# Substitutions in a minibinder against a Eubacteriales PIN domain-containing protein

The target was a PIN domain-containing protein from Eubacteriales.

Target sequence: MIKRTYLLDTNIVIKIWREYPTLLDDIEKSEEMDFKIHQDIAGELSRKEFKEIGGVPILSNRFIKLLNHIINNDNSKSTEINTYSDFIKHTSNSNMYLVNGNKISVNDFSLIRICKEHKDYILVTDDKKMINSAKHVLDSYRVLNFREFIEDLL

Starting binder sequence: HILLTKKERQRLARALRKEIDHLRNDFGFNDDQIRQAFKYSLAYAPEWKRDQLQDIFLKILNQ

Computed backbone of the complex, before any changes:
């Protein structure tokens, strides 16, 4: 059975840790749901999730729990590749895509592309520019803000 | 030119071995997962010791 998979950005993970500290553990145990973190988001999160012990930076346990949920940026080379799918309507320039009148970075477009390629993925973000761009490419129910994400879990 | 002393390298090695054991025993990580975790850790080490820290890590991991 294909699990419903939430792709979480940095601020969403921080809100979850603060407001629902056991939620990611509950999602991980679910037979119906999963979550993923893009590698760039994981890098951003790790900045505050270490302390030095014995001269070595040691990661927090809550960050270590994320490691099995990190996905790679497989299309880091996508700036060399023109469109070949339904959700890529514009040829890329060096580092930017144009989606519904919005210029977004290759890295941000990679999140939308990952969700387009995986029908079970739901993008979770509070970034309005990202929401607007993503809803042009994805069905609207697959793009949630934090409140909508929490409601979807019920 | 400025290198870690033998005692300093041994101290770092003990800390790294302890963390590697923690990841293996408490999280069940394999070597690839441990390398992934160390990649994030290494980014926050002072630049002057990163190469030496990485060398120690790889020697421990490959034992």

All structures and effects on binding described here were computed rather than measured, with each outcome reflecting how a structure prediction model rated the interface.

Variant 1. L16G removed the side chain of a leucine in the binder's first helix that rested against target Val56. The variant ranked about level with its parent, the starting design, which was retained. Gly16 only grazed target Val56, but binder Phe57 now met that valine and may have compensated. Elsewhere, binder Ser41 reached target Leu59, while binder Tyr44 lost contact with target Pro57.

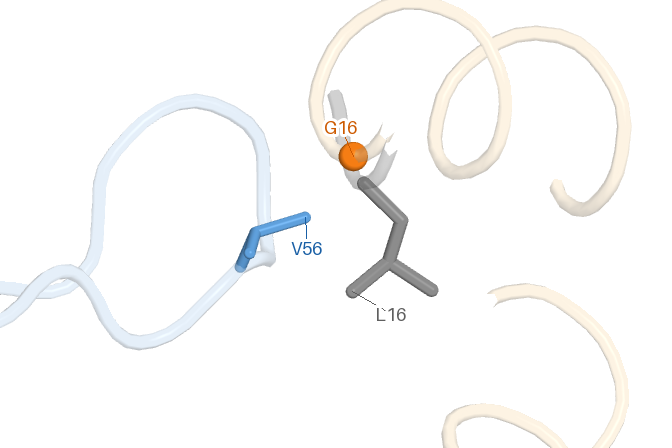
L16G beside target Val56, with the old side chain in gray, the new residue in orange and the target in blue. These views use one predicted model apiece and draw its polar contacts as dashes; the text goes by what most predictions agree on, which may be fewer bonds.

Variant 2. Y40L replaced a tyrosine in the binder's second helix that lay against target Ala42, Ser46, Leu59, Phe63, Leu67 and Ile70. The result was a poorer predicted binder and was set aside. It could not be placed reliably on the target, so its contacts were uncertain. Leucine is hydrophobic, but it probably lacked the reach and broad face of an aromatic ring needed to cover this largely nonpolar patch.

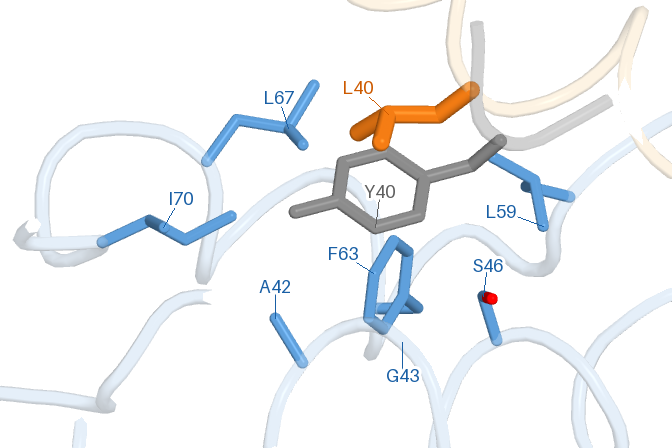
Y40L among target Ala42, Ser46, Leu59, Phe63, Leu67 and Ile70.

Variant 3. L12A shortened a leucine in the binder's first helix that leaned on target Gly55. This variant ranked far higher and became the parent. The backbone of Ala12 formed a hydrogen bond with that of target Gly54, and binder Ala15 gained contact with target Ile53. A glycine loop offers little pocket for a bulky side chain, so the smaller residue probably let the helix settle more comfortably against it.

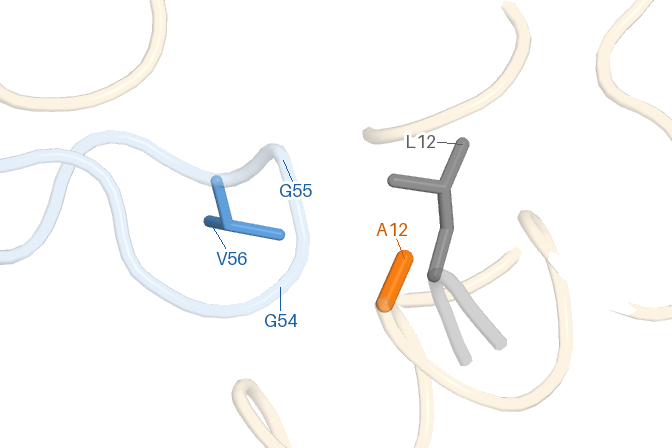
L12A next to target Gly54, Gly55 and Val56.

Variant 4. Y40F took the hydroxyl off binder Tyr40, which in the new parent touched target Ala42, Gly43, Leu59, Phe63, Leu67 and Ile70. The ranking hardly moved, and tyrosine stayed. Phe40 kept these contacts apart from Gly43, and binder Ser41 picked up target Leu59. Taken with the leucine result, this suggested that the aromatic ring mattered much more than its hydroxyl.

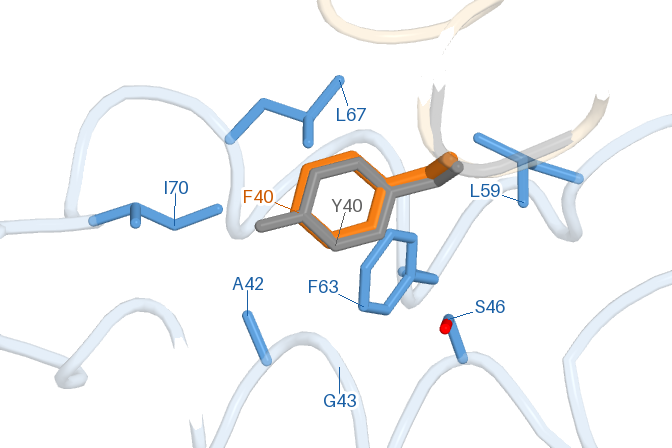
Y40F with target Ala42, Gly43, Leu59, Phe63, Leu67 and Ile70.

Variant 5. Y40D put aspartate in place of the same binder tyrosine, on the patch around target Leu59, Phe63 and Leu67. It ranked far lower than the parent and was dropped. Asp40 held no consistent contact with the target, the binder shifted, and binder Tyr44 lost its hydrogen bond to the backbone of target Arg47. A short carboxylate would both leave the patch uncovered and be costly to bury away from water, which likely explained the fall.

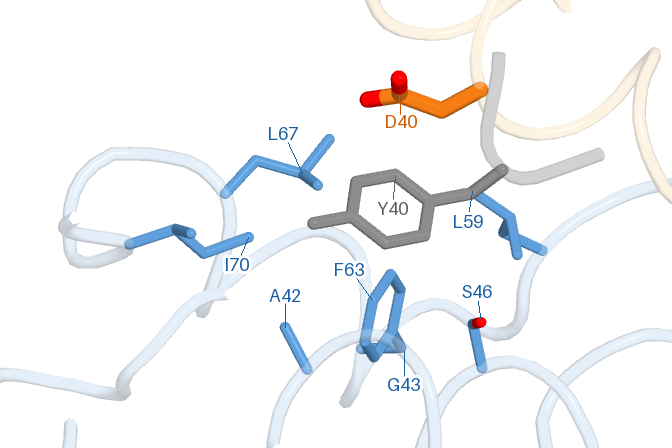
Y40D and the target patch containing Leu59, Phe63, Leu67 and Ile70.

Variant 6. A12G removed the methyl group from binder Ala12, whose backbone was hydrogen bonded to target Gly54. This made a far poorer predicted binder, so alanine remained. Gly12 only brushed target Ile53, Gly54 and Val56. Binder Tyr44 and Ala45 came away from target Pro57, although binder Tyr40 and Leu53 gained contact with target Ser46 and Val56, respectively. Smallness alone seemed insufficient: alanine favors a helix, whereas flexible glycine may have loosened this segment.

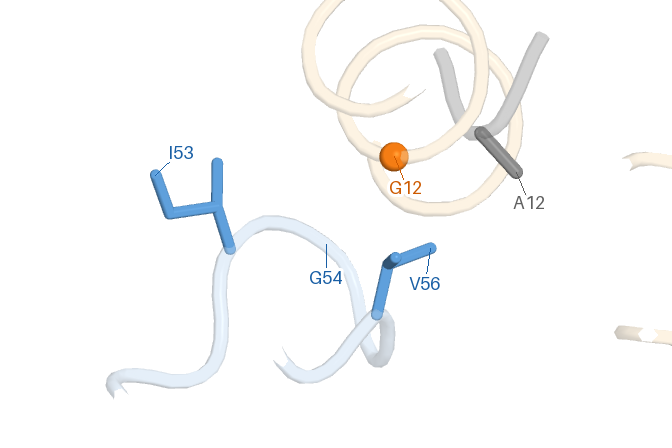
A12G near target Ile53, Gly54 and Val56.

Variant 7. R11T exchanged an arginine in the binder's first helix, in only glancing contact with target Gly54, for threonine. Variant and parent ranked about equally, and the parent was kept. Thr11 sat against target Gly54, while the backbone hydrogen bond from binder Ala12 to that glycine disappeared. Either the new contact offset the loss, or the advantage of Ala12 owed more to its fit than to that bond.

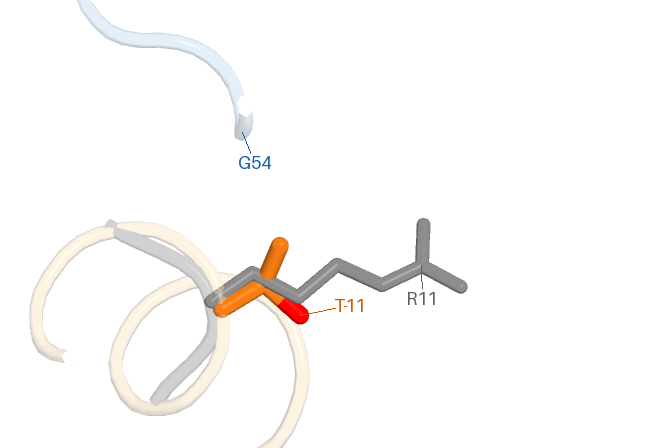
R11T alongside target Gly54.

Variant 8. Q36V placed valine in the binder's second helix, where glutamine had just skimmed target Leu67 and Ile70. Predicted binding was essentially unchanged, and the substitution was not carried forward. Val36 made no lasting contact with the target. The glutamine had apparently contributed little in this parent, and valine was probably too short to use the nearby hydrophobic surface.

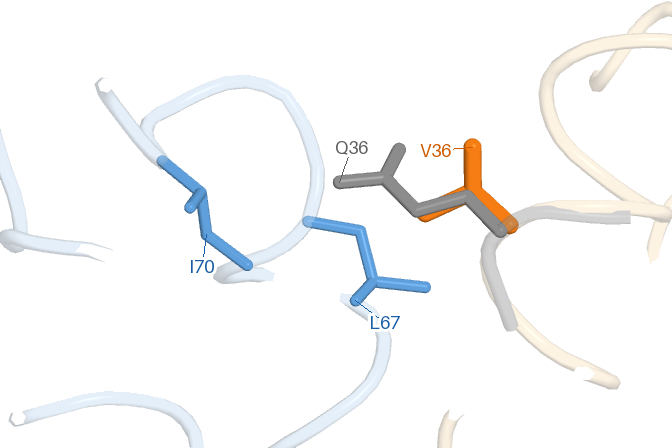
Q36V near target Leu67 and Ile70.

Variant 9. A37M lengthened an alanine in the binder's second helix that lightly touched target Leu59 and Leu67. The variant ranked far below the parent and was discarded. No dependable bound arrangement emerged, so the cause could only be inferred, but methionine may have been too large for the space between the helix and the target. A residue with little contact does not necessarily have room to grow.

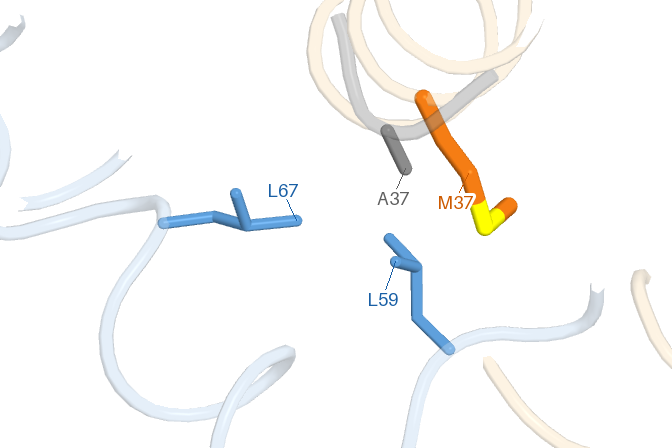
A37M laid onto the parent's pose, with target Leu59 and Leu67.

Variant 10. Q36L changed binder Gln36, at the fringe of target Leu67 and Ile70, to leucine. It was neither a better nor a poorer predicted binder, and glutamine stayed. Unlike valine, Leu36 reached target Leu67, and binder Ser41 also met target Leu59. The added hydrophobic contact was perhaps too peripheral to matter.

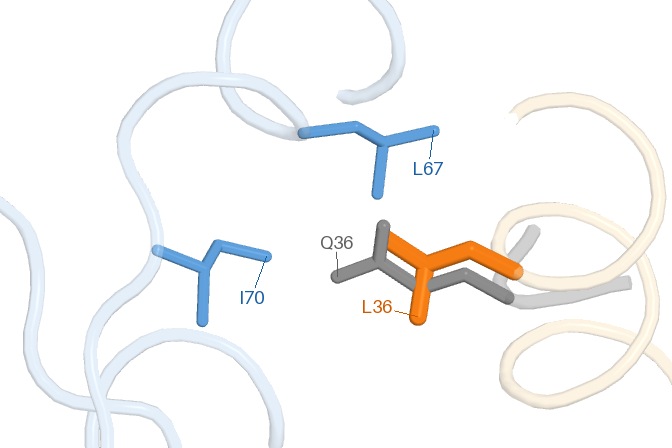
Q36L beside target Leu67 and Ile70.

Variant 11. A12Q introduced a longer, polar side chain at binder Ala12, the backbone partner of target Gly54. This design ranked lower and was not kept. Gln12 lay against target Val56 without the backbone hydrogen bond, and binder Ala15 moved from target Ile53 to Val56. Like the original leucine, glutamine probably took up too much room by the loop. Of the residues tried here, alanine seemed best to combine compactness with support for the helix.

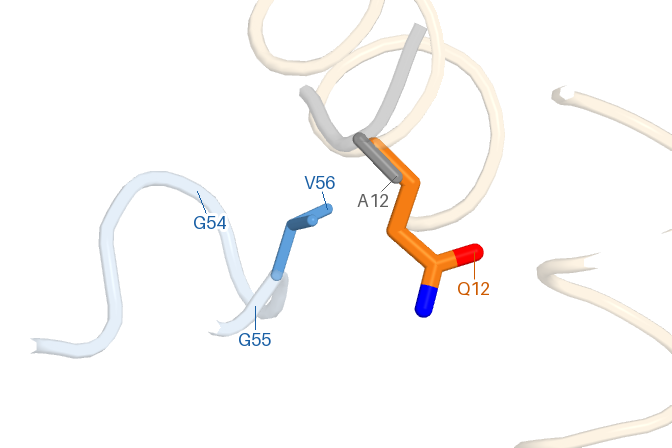
A12Q with target Gly54, Gly55 and Val56.

Variant 12. R9K swapped one positive residue for another in the binder's first helix, where arginine had no regular contact with the target. The ranking stayed about the same, as did the choice of parent. Lys9 did not engage the target either. Keeping the charge at a position outside the interface presumably disturbed very little.

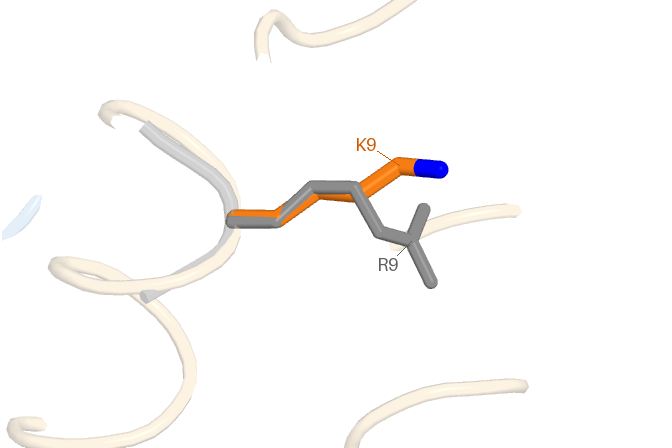
R9K on the binder, with no target residue close enough to be drawn.

Variant 13. H22S replaced a histidine in the binder's first helix that formed a hydrogen bond with target Asn61. The variant ranked on a par with the parent, which was retained. Ser22 lost the bond and found no other steady partner. An exposed hydrogen bond competes with water, which may explain why this one was dispensable.

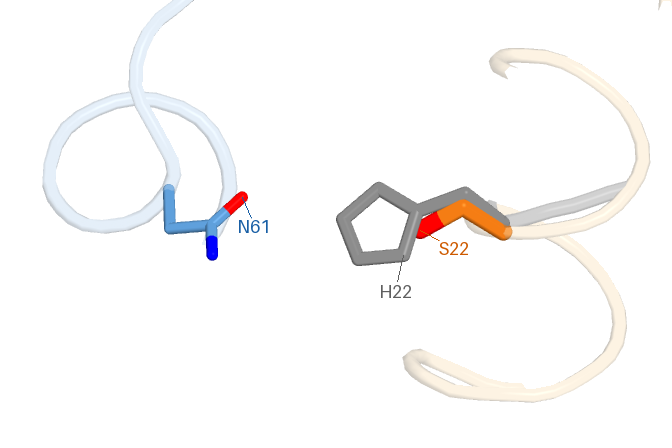
H22S opposite target Asn61.

Variant 14. Y44N altered a tyrosine in the binder's second helix that lay against target Ser46, Arg47, Phe50 and Pro57, with hydrogen bonds to Ser46 and to the backbones of target Gly43 and Arg47. The result was a better predicted binder and became the parent, carrying L12A+Y44N. Asn44 formed hydrogen bonds to both the side chain and the backbone of target Ser46 and still touched Arg47, Phe50 and Pro57. Binder Gln36 now rested on target Leu67 and hydrogen bonded to its backbone, while binder Tyr40 reached target Ser46. The compact amide probably suited this partly polar site and let the whole helix seat more closely.

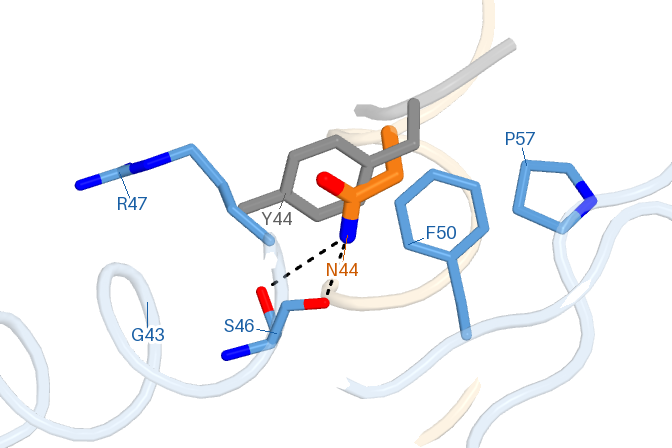
Y44N among target Gly43, Ser46, Arg47, Phe50 and Pro57.

Variant 15. K49Q neutralized a lysine in the binder's third helix that made a salt bridge with target Glu52 and a hydrogen bond to the backbone of target Gly55. It ranked far lower than the new parent, so lysine stayed. Gln49 preserved the hydrogen bond but lost the salt bridge, and a new contact between binder Phe27 and target Lys65 did not make up for it. This pointed to the charge pairing as the lysine's main contribution.

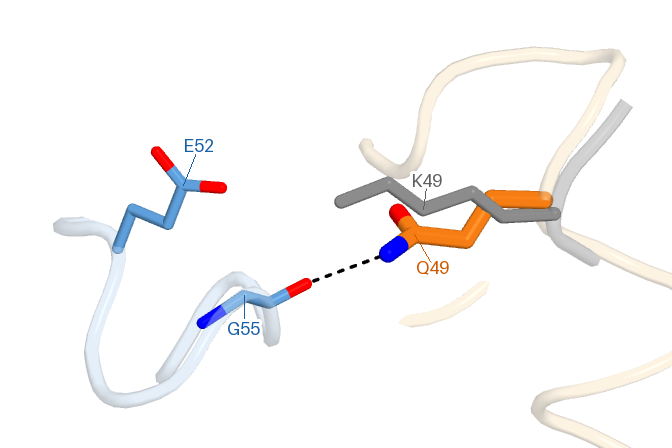
K49Q next to target Glu52 and Gly55.

Variant 16. L16F enlarged binder Leu16, which still rested on target Val56. There was no appreciable change in rank, and leucine was kept. Phe16 touched the same valine, as binder Ala15 now did, while binder Tyr40 lost contact with target Leu59. Since glycine had also been tolerated in the starting design, side-chain size seemed to matter little here.

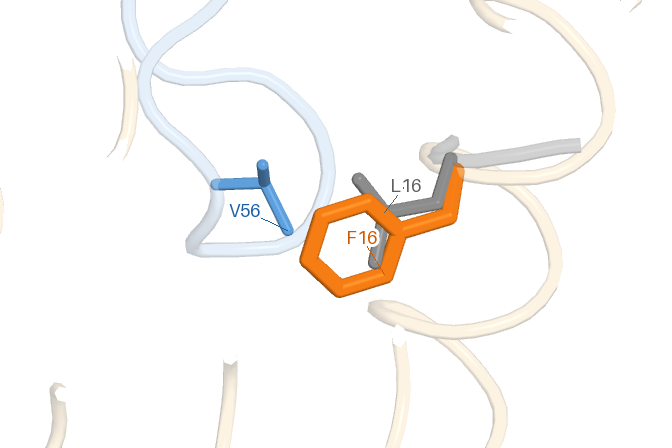
L16F beside target Val56.

Variant 17. F29N put a small polar residue in the loop after the binder's first helix, where phenylalanine had covered target Ile64 and Leu67. The variant was a comparable predicted binder and did not replace the parent. Asn29 kept only a faint contact with target Ile64. The contacts did not explain why losing this hydrophobic packing cost so little.

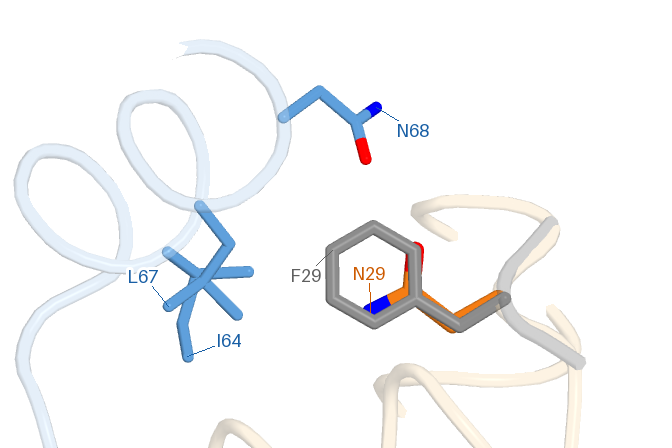
F29N near target Ile64, Leu67 and Asn68.

The best design overall was L12A+Y44N, which ranked far higher than the starting design and had a confidently predicted interface.

Final binder sequence: HILLTKKERQRAARALRKEIDHLRNDFGFNDDQIRQAFKYSLANAPEWKRDQLQDIFLKILNQ

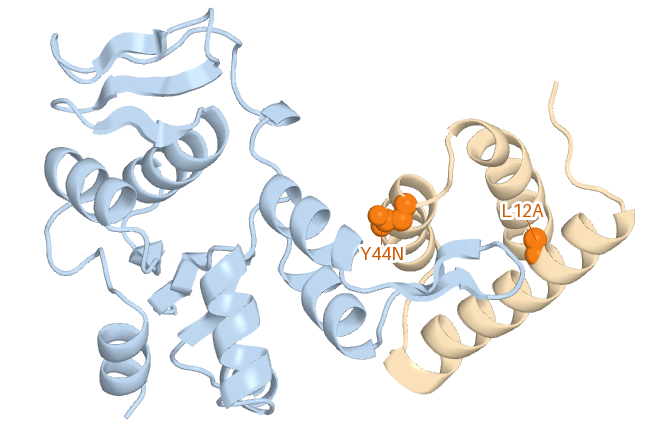
The whole final complex, with the target in pale blue, the binder in pale orange and the side chains changed by L12A+Y44N as orange spheres.

The predictions favored a binder that relied chiefly on positions 12, 40, 44 and 49. Position 40 needed an aromatic ring, tyrosine or phenylalanine, over the hydrophobic patch of target Leu59, Phe63, Leu67 and Ile70. Binder position 49 called for a positive charge, supplied by lysine, to pair with target Glu52. Compact side chains were preferred at the other sites: alanine at binder position 12, against the target's Gly54 and Gly55 loop, and asparagine at binder position 44, hydrogen bonded to target Ser46.

The predictions argued against leucine and especially aspartate at binder position 40, glycine or longer side chains at 12, methionine in place of alanine at 37, and loss of the charge at 49. Binder positions 9, 11, 16, 22, 29 and 36 tolerated the substitutions tried, even where contacts came or went. Predicted binding to this target appeared to depend more on matching size, shape and charge at a few sites than on adding contacts around them.